The target is a bacterial regulatory protein of the TetR family from Pseudovibrio, or possibly one domain of it. Its site is a largely helical surface where hydrophobic side chains lie among charged ones.

Target sequence: MTKKRLAPEDWFIAGFEALAKSGPAGLKVEPIARDLQTTKGSFYWHFKDLSHFKKALLERWRVLATEDVIASVQEVGTGGDRLVALTQKATTATGDLASLKIETTIREWARHDELAAETMAQIDAHRIKYVFDALEYEGPDKQTRAQLIYAAHLGLKLLRVSAGIKGRAERHMLLNLLKIGEDNVHLQDK

Starting minibinder, 65 residues: MTQEEFRALGRSDDPDARRFYRRLVRFSRRLNPDSDDGGEEAVSAFGLRLAFRWYRERQEERARR

This is the structural model for those sequences.
Amino acid sequence: MTKKRLAPEDWFIAGFEALAKSGPAGLKVEPIARDLQTTKGSFYWHFKDLSHFKKALLERWRVLATEDVIASVQEVGTGGDRLVALTQKATTATGDLASLKIETTIREWARHDELAAETMAQIDAHRIKYVFDALEYEGPDKQTRAQLIYAAHLGLKLLRVSAGIKGRAERHMLLNLLKIGEDNVHLQDK
Amino acid sequence: MTQEEFRALGRSDDPDARRFYRRLVRFSRRLNPDSDDGGEEAVSAFGLRLAFRWYRERQEERARR
């Protein structure tokens, strides 16, 4: 007999779909269980209640939003080269519009939910720290530079959605103005 | 996880893997509507990260048995 035993990841994917489709109002046990063709009992084997699920879903998002991207660029090298690689991933991939849609939804959710707000604050702080640590610049405005780089990235992601601007030239110009990366002059010639 | 490894879930003998594959393809198509490639390129980098974590959790669960 084949059991319908779902992994937590099945529930998280359904939760992300519900968020993207209906916002946080879509996070309800019975509709998600119905979408997964399973029962409320199966949900409670993994999660204590809906509040626990929302917390776990936000934590899974935090991991996805930070850990895998960082791991993929650490093999490039150090400092500015990692920032250049991050810029290239942000602009040359066909876009991870799925993650942008989900993150935009969670930022909207954060306007009215303390846990979502804490999650996005942790993600933003982690990403700013990553940029800070990647900067080879050691002057007194290092933190300000890291914040500007991240703020520009966030803004360019929004412009990609609203205006079709991929932001490749804008990201490279910012890095060149801040003299980040060994190939800045070389990249600018192209 | 690579796109090839992800596609292998769709051909797996494990019905849970095939169900997860179909769900994730649907998820990616709904969240990336500009993709018009018949499904194989509909799974984004984010989708591949979800698939990898599903696969890892399933292997760990089997190992505990």

The binder sets helix 2 against target D10, I13 and E17, and helix 3 against target F16, W61, L64 and I102. All structures and outcomes here come from computation, not from measurement. Each variant carries substitutions in the template, the best binder design up to that point.

The first variant changes F to L at position 20 and R to F at position 23. Both original helix 2 residues touch target I13, and R23 also meets target L36 and forms a salt bridge with D10. Predicted affinity decreases. The variant has no reliable modelled placement, and the two effects cannot be separated.

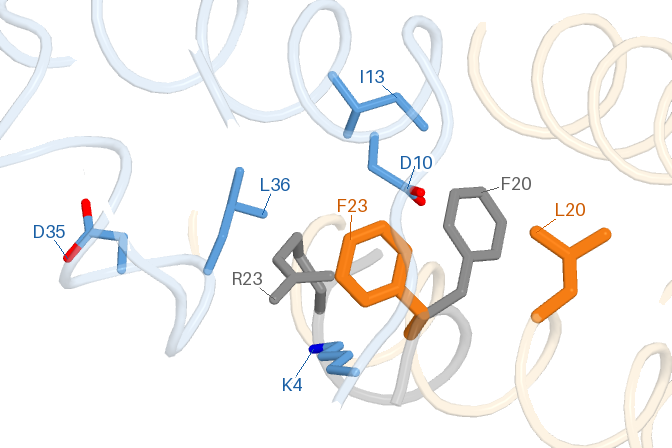
F to L at position 20 and R to F at position 23 near target D10, I13 and L36, with old side chains gray, new ones orange and target residues blue. Here and below, any dashes link polar atoms that lie close in one sampled model; some don't hold up in repeat predictions, and the text doesn't count them.

The next changes F to L at both positions 27 and 46. Binder F27 rests on target I13, F16 and E17, and binder F46 on target F16, W61, L64, S99 and I102. The pair is expected to hurt. No dependable complex emerges, but the smaller leucines may fill these surfaces less well.

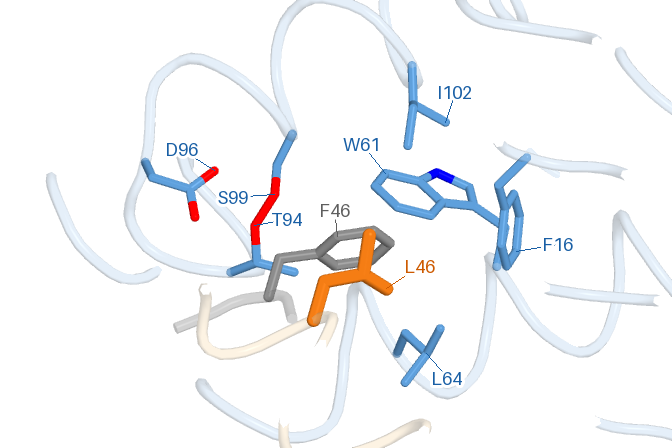
F to L at position 46, with target F16, W61, L64 and I102.

In helix 3, R to Y at position 53 accompanies R to W at position 58. Binder R53 pairs with target D68 but lies against the like-charged R60; binder R58 has no consistent partner. Predicted affinity is about the same. Y53 touches target E9, R60, V63 and L64 and hydrogen bonds to E67, perhaps offsetting the lost salt bridge, while W58 stays unengaged.

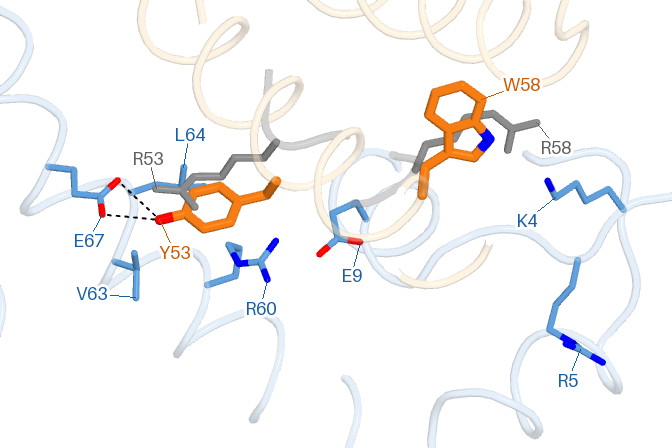
R to Y at position 53 and R to W at position 58, with target E9, R60, L64 and E67.

Changing D to P at position 16 alters a helix 2 residue with no lasting target contact. The substitution is expected to hurt. The binder's placement becomes uncertain, possibly because proline, which lacks a backbone amide hydrogen, disturbs the helix.

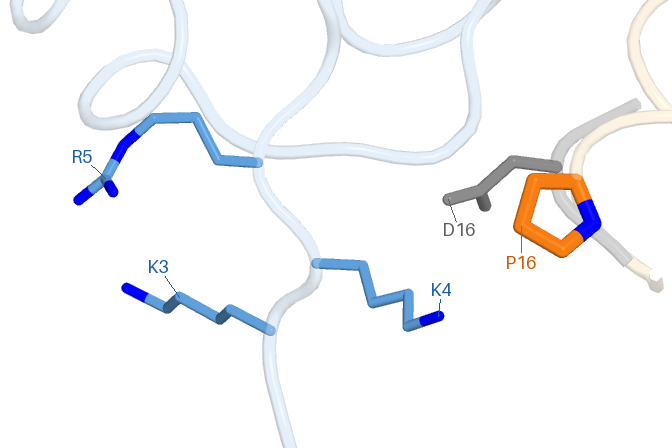
D to P at position 16, with target K3, K4 and R5.

Another variant changes W to Y at position 54, where the helix 3 tryptophan lies against target E9. Predicted affinity barely moves. Tyrosine keeps that contact, suggesting that either ring serves.

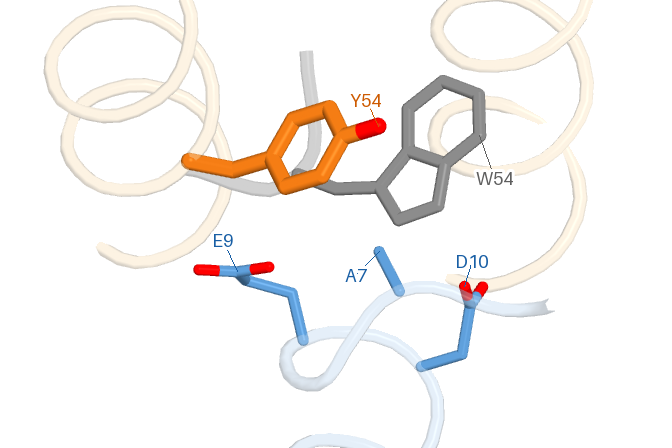
W to Y at position 54, with target A7, E9 and D10.

At the end of helix 2, L to M at position 31 replaces a side chain that touches target A98. Predicted affinity increases, and this variant becomes the template. M31 keeps target A98 and adds A20 and I102, probably because its longer, flexible chain reaches further across this nonpolar patch. The gain comes although binder R26 loses its salt bridge to target E17 and binder F27 its contact with target F16.

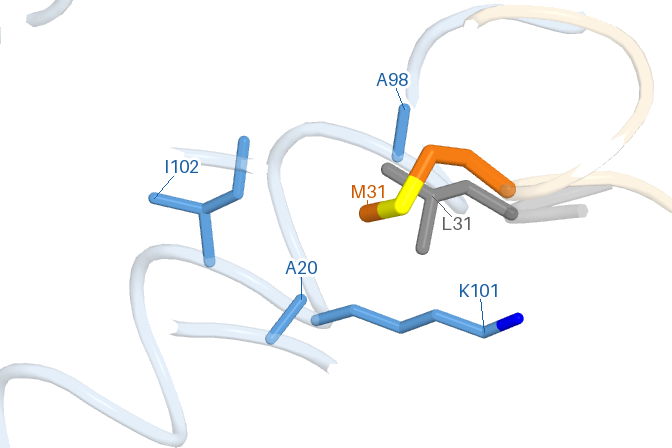
L to M at position 31, with target A20, A98 and I102.

On this template, S to Q at position 35 joins W to Y at position 54. Loop residue S35 grazes target T94, and W54 contacts target E9. The pair is expected to make little difference and is not kept. Q35 finds no stable partner, while Y54 touches target A7 as well as E9.

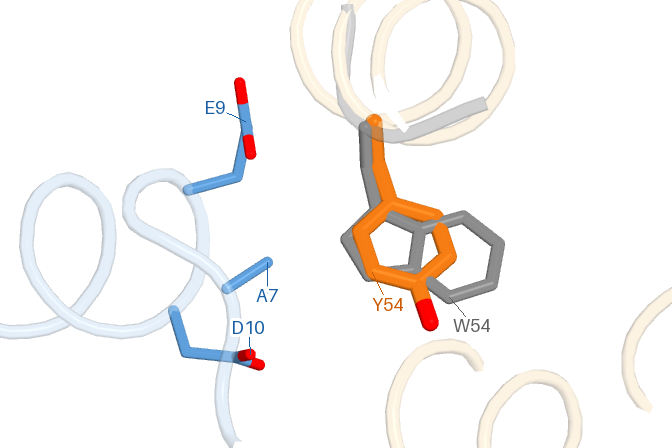
W to Y at position 54, with target A7, E9 and D10.

Next come R to M at position 23 and N to Y at position 32. R23 bridges to target D10 and lies along I13 and L36, while the binder's loop residue N32 only brushes target T94, L97 and A98. Predicted affinity decreases sharply. With no trustworthy model of the complex, either the lost positive charge or the added bulk in the loop could be responsible.

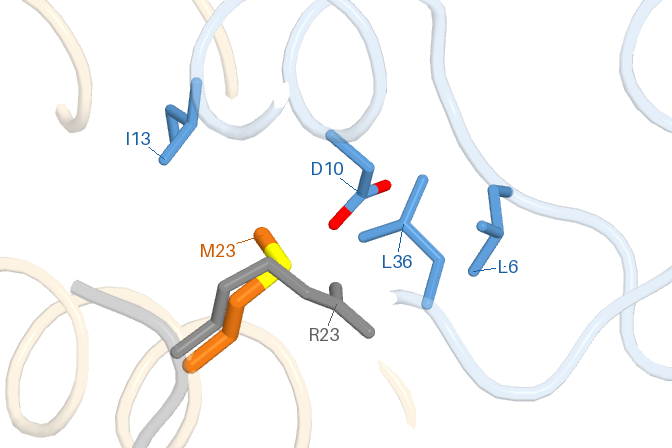
R to M at position 23, with target D10, I13 and L36.

W to Y at position 54 is then paired with E to Y at position 57. W54 rests on target E9, which the like-charged binder E57 just reaches. The pair is expected to help, and both substitutions enter the template. Y54 contacts target A7 and E9, and Y57 contacts target A7 and P8; binder D16 also gains a hydrogen bond to the backbone of target R5. Since Y54 was neutral earlier, the gain plausibly depends on trading an acid for a ring at position 57, alone or together with Y54.

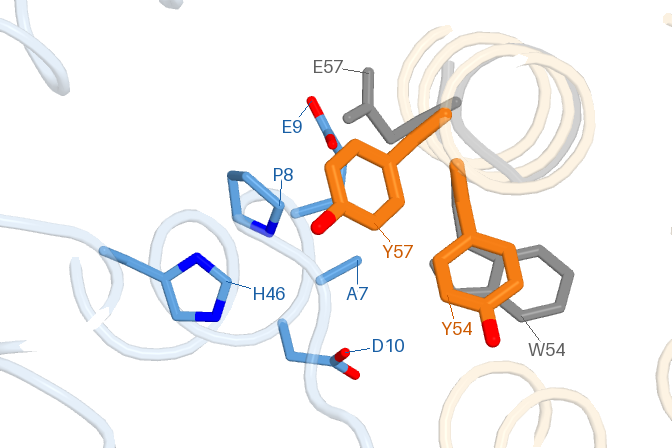
W to Y at position 54 and E to Y at position 57, with target A7, P8 and E9.

Changing F to Y at position 20 adds a hydroxyl to a ring that sits against target E9 and I13. A large decrease in predicted affinity follows. Y20 keeps both contacts and adds target D10, while binder D16 loses its hold on target R5. The hydroxyl may be costly to bury in this spot, though the contacts alone do not explain so large an effect.

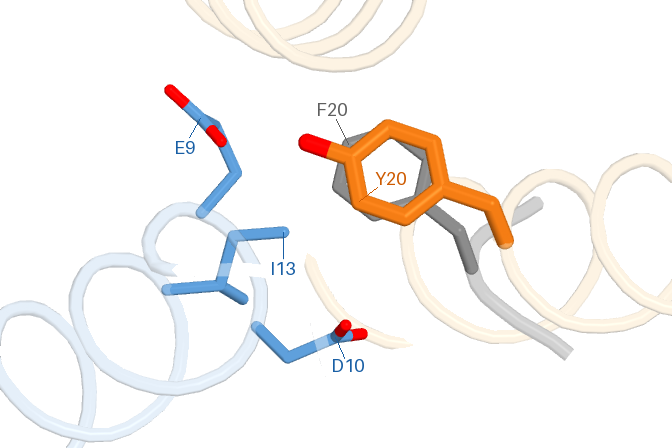
F to Y at position 20, with target E9, D10 and I13.

In helix 3, F to K at position 52 comes with R to H at position 53. F52 has no regular target contact; R53 touches target E9 and pairs with E67, but remains near the positive R60. Predicted affinity increases, and both substitutions are carried forward. K52 now supplies the salt bridge to target E67, while H53 hydrogen bonds to that residue and lies against target E9 and R60. Moving the charge along by one position may preserve attraction while easing repulsion, although neither substitution is tested alone.

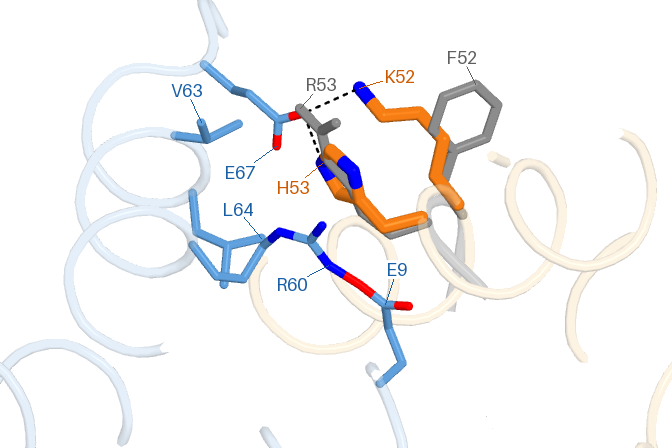
F to K at position 52 and R to H at position 53, with target E9, R60 and E67.

A further variant changes M to F at position 31 and N to V at position 32. In the template, M31 touches target A20, A98, K101 and I102, and N32 hydrogen bonds to the backbone of target A98. The combination is expected to hurt considerably. F31 exchanges target I102 for L97, and V32 makes no lasting contact. A rigid ring may fit the patch poorly, and valine's side chain cannot form the hydrogen bond; either could contribute.

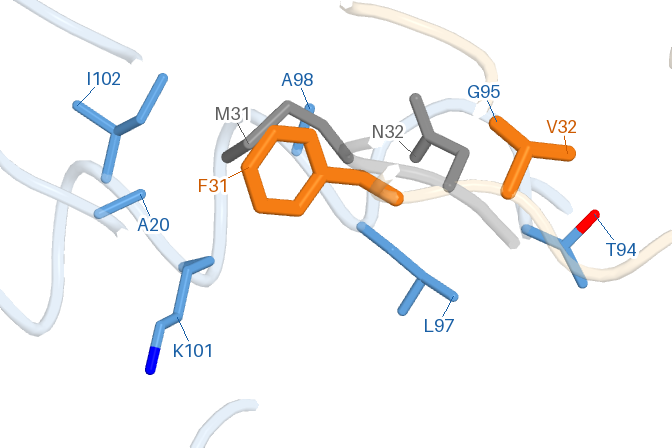
M to F at position 31 and N to V at position 32, with target A20, L97, A98 and I102.

Two loop substitutions follow, S to A at position 35 and E to N at position 41. S35 touches target T94, whereas E41 has no steady partner. Predicted affinity is essentially unchanged, and the template stays. Neither new residue engages the target, so the T94 contact appears dispensable.

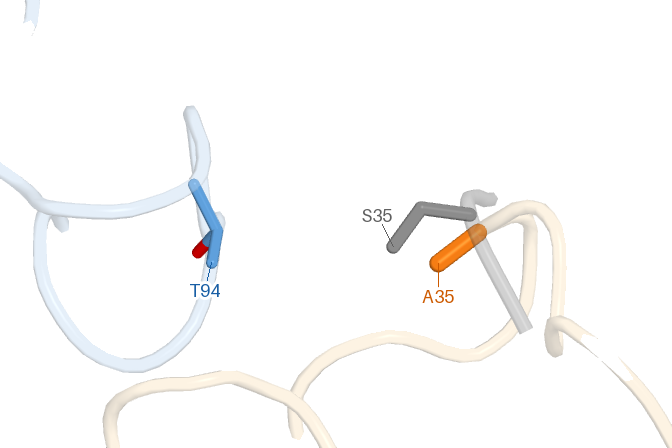
S to A at position 35, with target T94.

R to W at position 23 is combined with F to E at position 46. R23 holds target D10, I13 and L36, while F46 sits among target F16, W61, L64 and I102. Predicted affinity decreases steeply. The binder cannot be placed with confidence, plausibly because one substitution removes a salt bridge and the other presents a charge to a hydrophobic pocket.

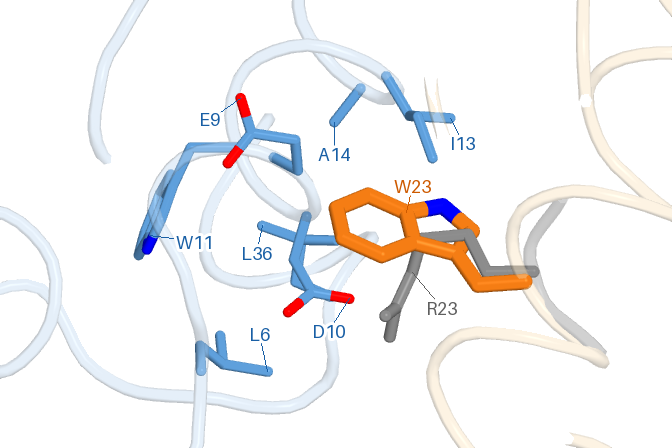
R to W at position 23, laid onto the earlier design's pose, with target D10, I13 and L36.

Another variant changes F to A at position 46 and E to D at position 61. F46 occupies that same pocket, and binder E61 only skims target M1. These substitutions are expected to hurt. A46 loses the pocket contacts and makes a backbone hydrogen bond to target D68, while D61 pairs with target R5. Binder R23 also switches from target D10 to E17 and D35, suggesting a shifted interface whose new polar contacts do not make up for those lost.

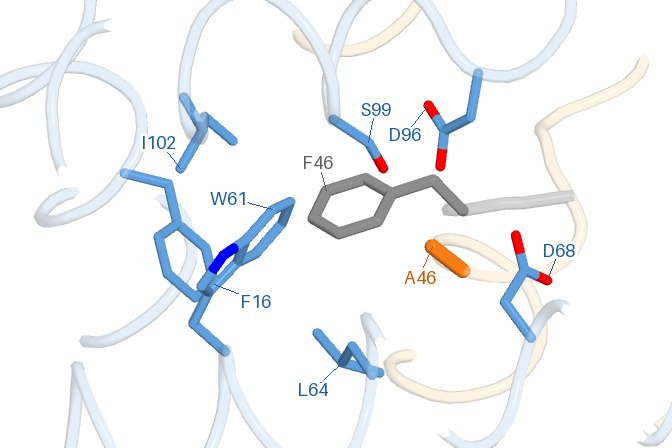
F to A at position 46, with target F16, W61, L64, D68 and I102.

Changing R to K at position 23 retains the charge of a residue that pairs with target D10 and lies against D10, I13 and L36. Predicted affinity decreases greatly. K23 keeps the salt bridge and target L36 but no longer packs against D10 or I13, and binder M31 loses target I102. Charge alone therefore seems insufficient; arginine's length and flat guanidinium group probably matter too.

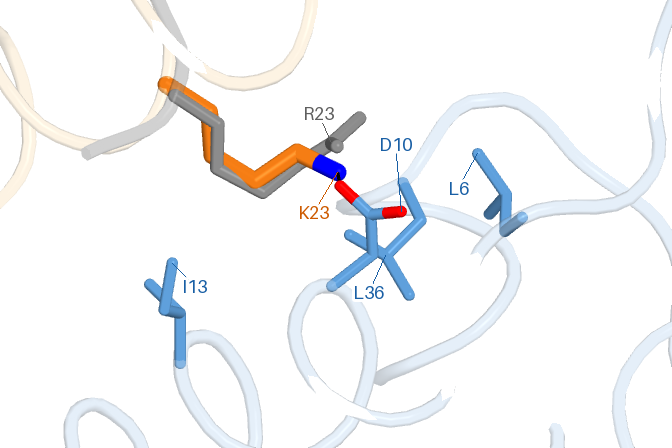
R to K at position 23, with target D10, I13 and L36.

The best design overall carries M31, K52, H53, Y54 and Y57. Its predicted affinity is far higher than that of the starting binder, and its interface is modelled with confidence.

Final sequence: MTQEEFRALGRSDDPDARRFYRRLVRFSRRMNPDSDDGGEEAVSAFGLRLAKHYYRYRQEERARR

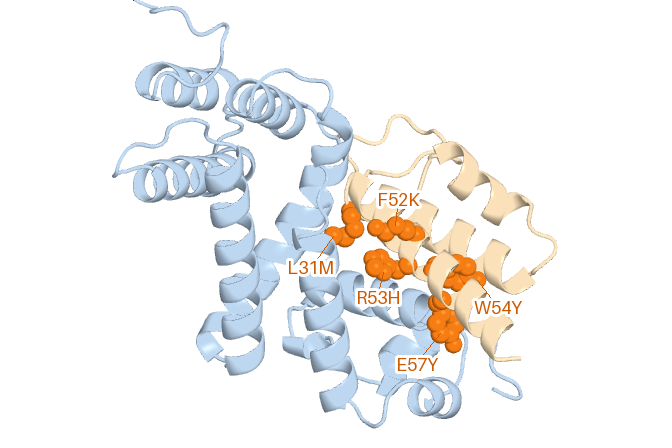
The final complex, with the target pale blue, the binder pale orange and side chains that differ from the start as orange spheres.

The predictions favor a hydrophobic center, with binder F20, L24, F27 and L50 around target I13, and binder F46 in the pocket of target F16, W61, L64 and I102. Beside it, they favor arginine at position 23, which both pairs with target D10 and covers I13, and a flexible methionine at position 31 reaching target A20, A98 and I102. Along helix 3, the preferred combinations are K52 with H53 facing target E67, and Y54 with Y57 over target A7, P8 and E9.

The predictions disfavor proline at binder position 16, tyrosine at 20 and even lysine at 23. On the weaker evidence of paired substitutions, they also disfavor a smaller or charged side chain at 46, and phenylalanine at 31 together with valine at 32.